The target is an iron transporter from Thermodesulfobacteriales.

Target sequence: MSEVKLDDLRTGEEGEVLKILGNGAFRIRLMELGFVPGAKVKVIRYAPLKDPVEYEVKGYHITLRHEEAAKILVKKLSH

Starting minibinder sequence: GLSEKEKERLYRKILRVAKKKAEEIEKKGADEKELREALGDVVWAASRFIRRVDKEDPRSKKLKEFMDKIWEAKSVEEKKKVLKEFAKQ

Structure prediction before any mutation:
Amino acid sequence: MSEVKLDDLRTGEEGEVLKILGNGAFRIRLMELGFVPGAKVKVIRYAPLKDPVEYEVKGYHITLRHEEAAKILVKKLSH
Amino acid sequence: GLSEKEKERLYRKILRVAKKKAEEIEKKGADEKELREALGDVVWAASRFIRRVDKEDPRSKKLKEFMDKIWEAKSVEEKKKVLKEFAKQ
């Protein structure tokens, strides 16, 4: 129902991490940054050219490109 | 780099966290969200270990295998079994 890619979320929206697509070192790097099952992720802001995007996860601000964020599946949290 | 004693200490801490989560789930149950949060704690610790310790280290391989099984599991029950099996190390 509410599974979306992280990069589909707009500024101010939140998601709960469900799964990381992709493989190997990429998945490990994202998990180390805090994108683990159950983590809340908030969209902080889009860069002027709308890529990359700044997110908050685990109390930190992390910048991801759309290509990267598209591999993080989240449950979109409420309004 | 980390000494062997430091690597073993960190790995045992991850196992201790996993064991505690598995025991809590066995005793109290867990819904899908609670399970995700419990697994997330273990996965986060495991990922930090793997990033600091060589990928070929047996402990890194076991942690990667655990995480892969969690990502491939299709149900709450499968994920609980993976966690329980890992926690028995």

All structures and outcomes described here are computational predictions, and none has been tested by experiment.

The first candidate changes Gly40 to Ala in helix 2 of the binder, which is predicted to render it far less potent at binding the target. In the starting design, Gly40 lies in light contact with target Val36 and Pro37; with alanine, the binder can no longer be placed reliably on the target. Since the mutation adds only a methyl group, the helix probably approaches this target loop too closely to admit a side chain. The starting design remains the reference, the best design so far, from which each candidate is made and against which it is judged.

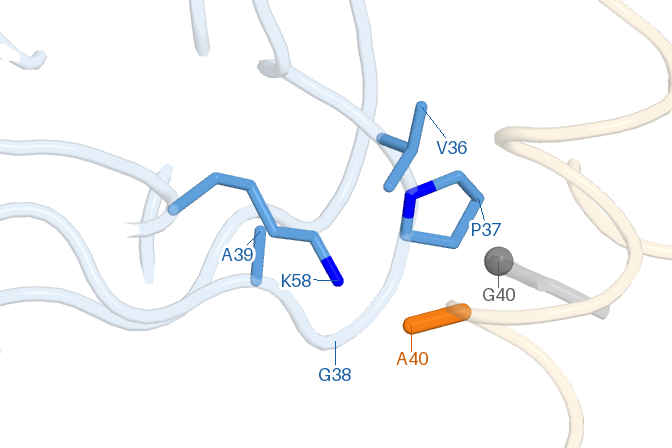
Binder Gly40 to Ala near target Val36, Pro37 and Gly38, with the old residue in gray, the new one in orange and target residues in blue. Each close-up shows one of several predicted models, with close polar atoms joined by dashes; the text counts only contacts that most of the models share.

With Glu37 to Asp, also in binder helix 2, predicted binding is about equivalent to that of the reference. The glutamate only grazes target Pro37 and Gly38. The shorter aspartate puts its negative charge near that of target Glu16, while binder Lys33 gains packing against the same residue. These effects may be small or may cancel, and the mutation is not kept.

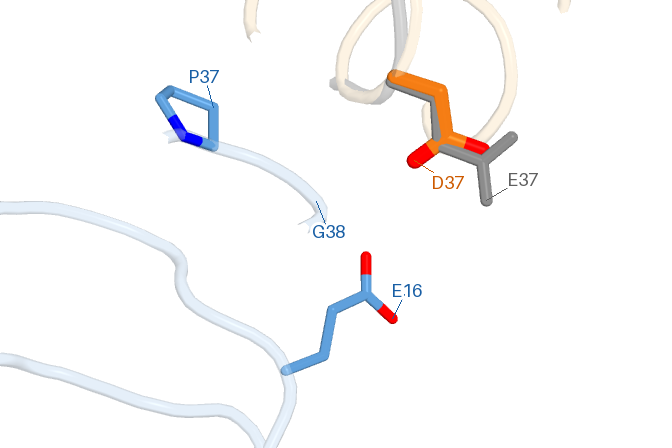
Binder Glu37 to Asp, with target Glu16, Pro37 and Gly38.

In the presence of binder Glu37 to Leu, modelled binding appears essentially unaffected. Leucine removes the charge and rests against target Gly38 more fully than glutamate does, but this contact evidently adds little. The reference retains Glu37.

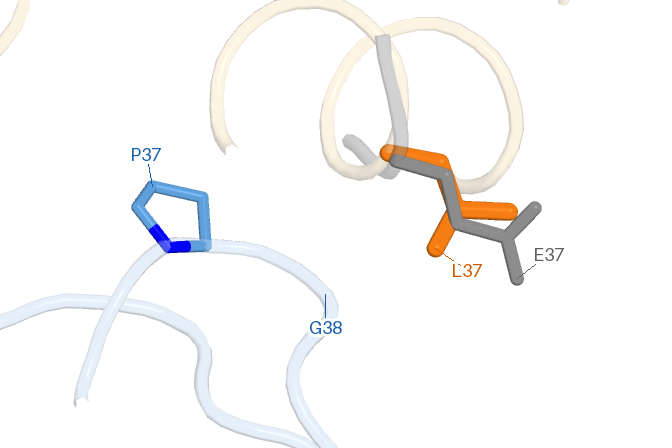
Binder Glu37 to Leu beside target Pro37 and Gly38.

Mutating binder Gly40 to Phe is predicted to destabilize the complex severely. The close approach of glycine to target Val36 and Pro37 gives way to a model with no dependable binding arrangement. As with alanine, crowding is the likely cause, here from a much larger aromatic ring, and the reference is unchanged.

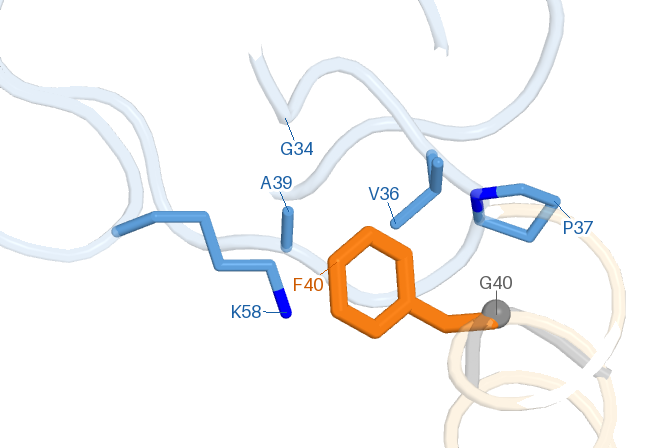
Binder Gly40 to Phe, superimposed on the reference pose, with target Gly34, Val36, Pro37 and Lys58.

For binder Glu37 to Gly, predicted binding stays about where it was. Glycine keeps a faint contact with target Pro37 and loses the one with Gly38. That the entire side chain can be removed suggests it contributes little to the interface. The mutation is not carried forward.

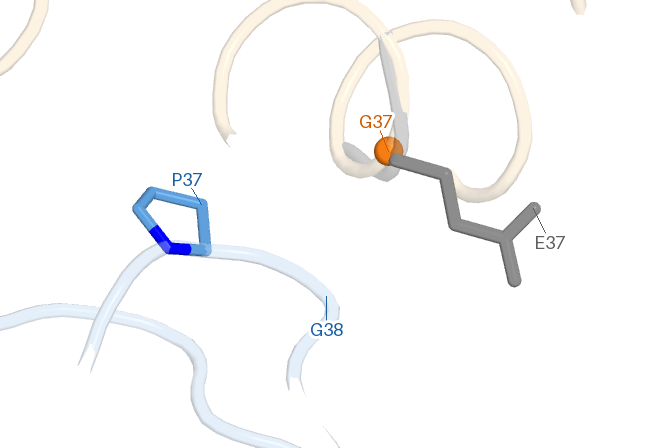
Binder Glu37 to Gly beside target Pro37 and Gly38.

Lys64 to Ile, in helix 3, is predicted to make the binder more potent at binding the target. The lysine has no persistent target contact, whereas the isoleucine just reaches target Arg27. So light a contact hardly explains the gain alone; removing a positive charge from the vicinity of that arginine may also help. This candidate becomes the reference.

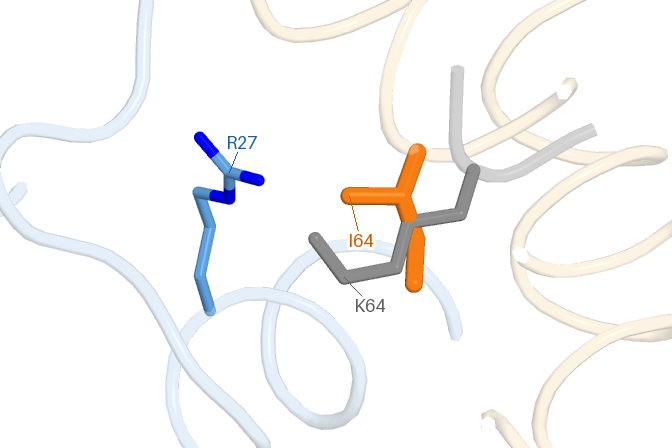
Binder Lys64 to Ile, with target Arg27.

Against the new reference, Ser47 to Ala in binder helix 2 gives stronger predicted binding. Serine lies against target Met31 and Glu32 and forms a hydrogen bond to the backbone of Glu32. Alanine gives up that bond but keeps both packing contacts. It favors helix formation and has no hydroxyl to strip of water on binding, advantages that plausibly outweigh the lost bond. Ala47 joins Ile64 in the reference.

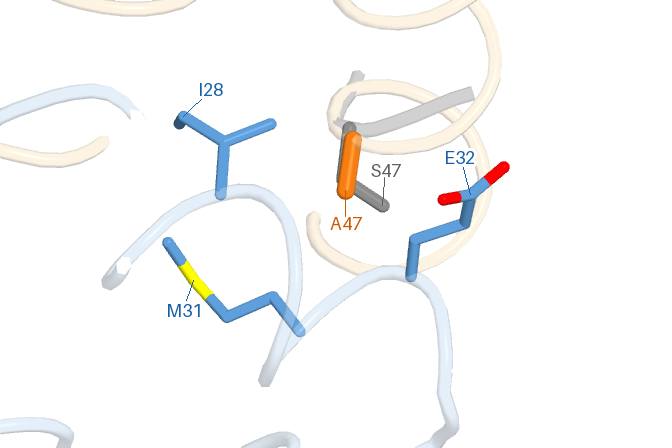
Binder Ser47 to Ala, with target Ile28, Met31 and Glu32.

When binder Gly40 to Ala is introduced into this background, computed binding appears greatly diminished. Glycine still skims target Val36 and Pro37, and the alanine variant again has no trustworthy placement. The mutations at binder positions 47 and 64 apparently create no extra room here, so Gly40 is retained.

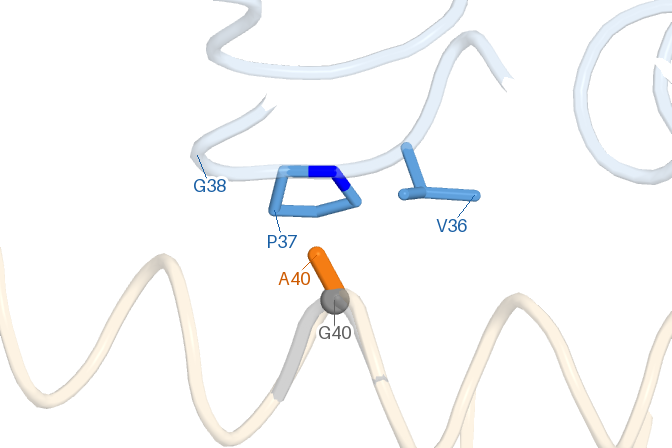
Binder Gly40 to Ala, superimposed on the reference pose, with target Val36, Pro37 and Gly38.

Binder Glu37 to Val leaves the predicted stability of the complex about unchanged. Like glutamate, valine only brushes target Pro37 and Gly38, although binder Lys33 gains packing against target Glu16. Acidic, hydrophobic and absent side chains thus behave much alike at this position, as might be expected at the rim of an interface. The reference stays as it is.

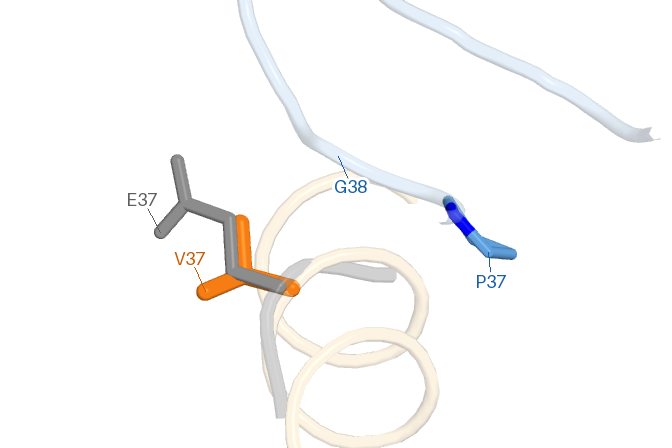
Binder Glu37 to Val beside target Pro37 and Gly38.

With binder Gly40 to Trp, predicted binding goes down sharply. The largest side chain replaces the residue closest in size to bare backbone, next to target Val36 and Pro37, and no credible complex emerges. Alanine, phenylalanine and tryptophan all point to a site with room only for glycine, and the candidate is set aside.

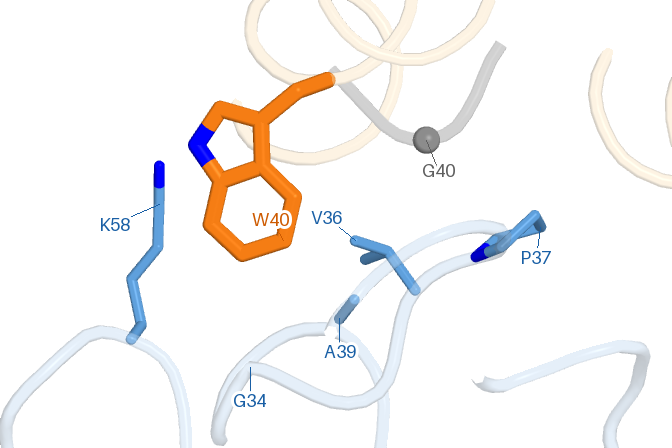
Binder Gly40 to Trp, with target Gly34, Val36, Pro37 and Lys58.

Ala47 to Trp is predicted to render the binder far less potent at binding the target. Alanine fits against Met31 and Glu32 of the target helix, whereas the tryptophan variant cannot be positioned with confidence. A space that accepts serine or alanine is probably too shallow for an indole ring. The reference keeps Ala47.

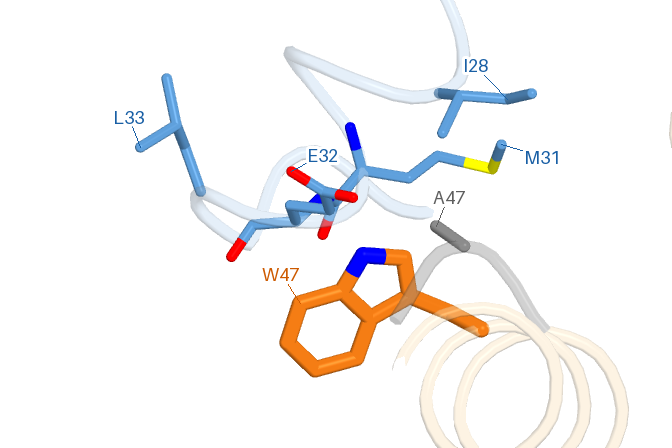
Binder Ala47 to Trp, with target Ile28, Met31, Glu32 and Leu33.

Compared with the reference, Arg48 to Tyr in binder helix 2 gives weaker predicted binding. Both residues make only marginal contact with target Glu32. Elsewhere, binder Arg52 gains a salt bridge to that glutamate, and binder Trp71 gains packing against target Arg27 and Met31, so the contacts do not account for the loss. Arg48 may supply a longer-range attraction to the acidic side chain, and it is retained.

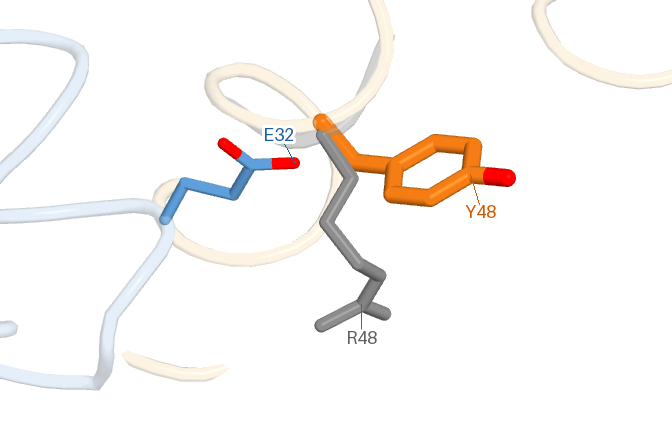
Binder Arg48 to Tyr, with target Glu32.

In the presence of Arg36 to His, in binder helix 2, modelled binding appears diminished. The arginine forms a salt bridge with target Glu16 and lies along target Leu18 and Pro37, though it is also near the like charge of target Lys75. Histidine offers only a hydrogen bond to Glu16. The salt bridge from binder Lys33 to Glu16 disappears too, while binder Trp71 gains contact with target Ile20. A shorter, mostly neutral side chain seems unable to replace the charge and reach of arginine, and the mutation is not kept.

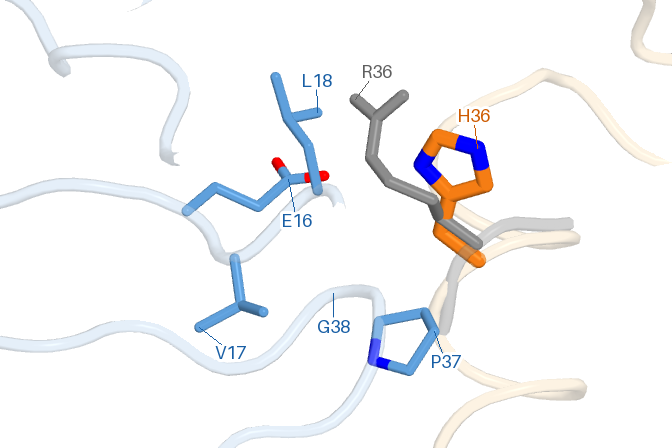
Binder Arg36 to His, with target Glu16, Leu18 and Pro37.

The predicted outcome of Trp44 to Glu, in binder helix 2, is a greatly destabilized complex. The tryptophan spreads across target Glu32, Gly34, Val36 and Lys58 and forms a hydrogen bond to the backbone of Glu32. With glutamate, no reliable binding mode is found. Loss of the broad aromatic surface and a new negative charge near target Glu32 could both contribute. Trp44 stays in the reference.

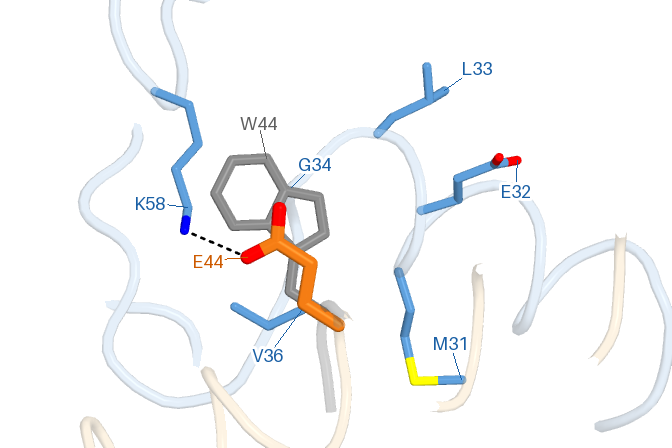
Binder Trp44 to Glu, with target Glu32, Gly34, Val36 and Lys58.

For Asp68 to Leu, in binder helix 3, predicted binding goes up. Aspartate forms a salt bridge with target Arg27, whereas leucine settles against Gly24, Arg27 and Ile28 of the target helix. Covering this patch with a nonpolar side chain is plausibly worth more than the ion pair.

Contacts also shift elsewhere, so the gain may not be wholly local. Target Glu32 acquires a salbridge-forming partner in binder Lys55 and packing from binder Ile50, while losing its hydrogen bond and packing with binder Trp44. Binder Ala47 loses contact with target Met31, and binder Glu37 comes near the like charge of target Glu16. The reference now carries Ala47, Ile64 and Leu68.

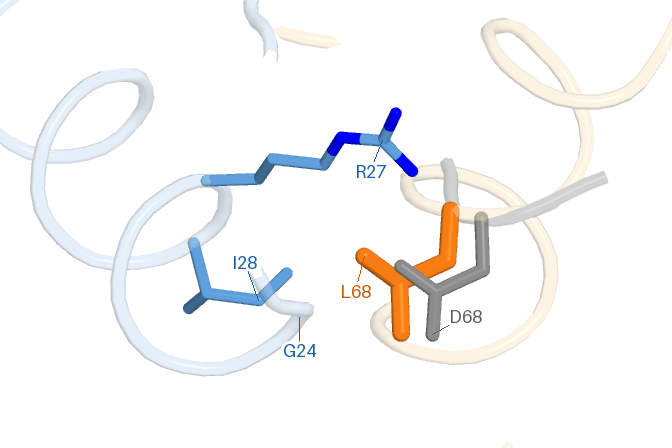
Binder Asp68 to Leu, with the previous binder superimposed on the new pose, beside target Gly24, Arg27 and Ile28.

Arg36 to Gln is expected to leave the binder less potent at binding the target. In the reference, arginine pairs with target Glu16 and rests against target Leu18, Pro37 and Gly38. Glutamine loses the salt bridge and merely grazes target Val17, Leu18, Pro37 and Gly38. Binder Leu39 gains contact with target Pro37, and binder Glu37 is no longer close to target Glu16, but these changes do not compensate. As with histidine, the result suggests a need for a long, positive side chain, and Arg36 is kept.

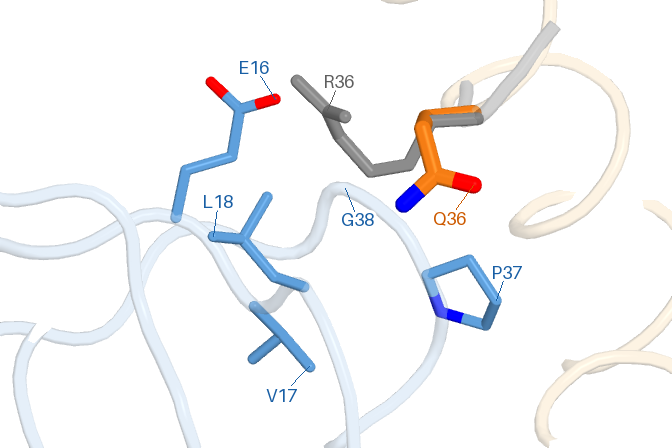
Binder Arg36 to Gln, with target Glu16, Val17, Leu18, Pro37 and Gly38.

Relative to the reference, Lys55 to Asn, in a binder loop, gives far weaker predicted binding. Lysine forms a salt bridge with target Glu32, while the shorter, neutral asparagine makes no lasting target contact. Binder Trp44 regains its hydrogen bond and packing with target Glu32, and binder Ala47 its contact with target Met31, but binder Ile50 loses target Glu32 and binder Val43 loses target Pro37. Much of the shift that accompanies Leu68 is thereby reversed, suggesting that Lys55 helps to hold that arrangement. The reference is unchanged.

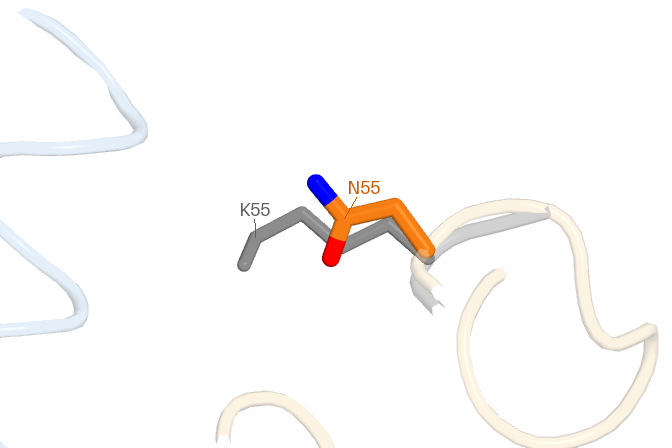
Binder Lys55 to Asn, with the previous binder superimposed on the new pose and no target residue near enough to be drawn.

With Met67 to Arg in binder helix 3, computed binding appears greatly diminished. Methionine nestles against target Ile28 and Met31, and the arginine variant has no well-defined position on the target. The mutation would probably bury a charge against these hydrophobic residues, and it is not adopted.

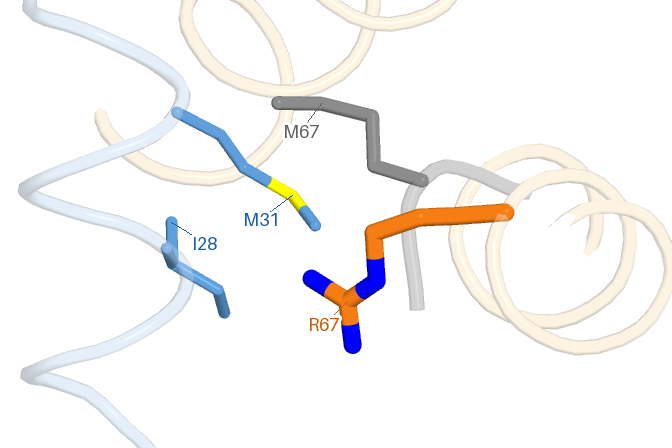
Binder Met67 to Arg, with target Ile28 and Met31.

The best design of the series is therefore the reference carrying Ser47 to Ala, Lys64 to Ile and Asp68 to Leu. It is predicted to bind far better than the starting design, and its interface is modelled with confidence.

Final sequence: GLSEKEKERLYRKILRVAKKKAEEIEKKGADEKELREALGDVVWAAARFIRRVDKEDPRSKKLIEFMLKIWEAKSVEEKKKVLKEFAKQ

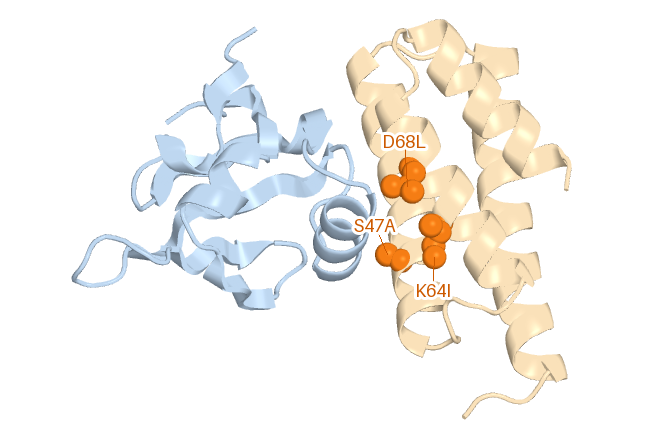
The whole final complex, with the target in pale blue, the binder in pale orange and the side chains that differ from the start as orange spheres.

Taken together, the predictions favor a binder that covers the target helix from Gly24 to Met31 with nonpolar side chains. In binder helix 3, Ile64, Met67 and Leu68 converge on target Ile28, and Trp71 spans target Lys19, Ile20, Arg27, Met31 and Pro37. In binder helix 2, Val43 meets target Met31, Val36 and Pro37, and the large aromatic Trp44 covers target Gly34, Val36, Lys58 and Tyr60. The roles of Val43 and Trp71 rest on contacts alone, since neither is varied. Where helix 2 lies close to the target, small residues are favored: glycine at binder position 40 and alanine at 47.

Around this core, the predictions favor long, positive side chains facing the target's acidic residues. Binder Arg36, accompanied by Lys33, pairs with target Glu16, binder Lys55 pairs with target Glu32, and arginine is preferred to tyrosine at binder position 48. Binder position 37 tolerates every replacement tried and benefits from none. The binder changes to avoid, on these predictions, are a side chain at 40, bulk at 47, a charged residue in place of Trp44 or Met67, and loss of the positive charge at 36, 48 or 55.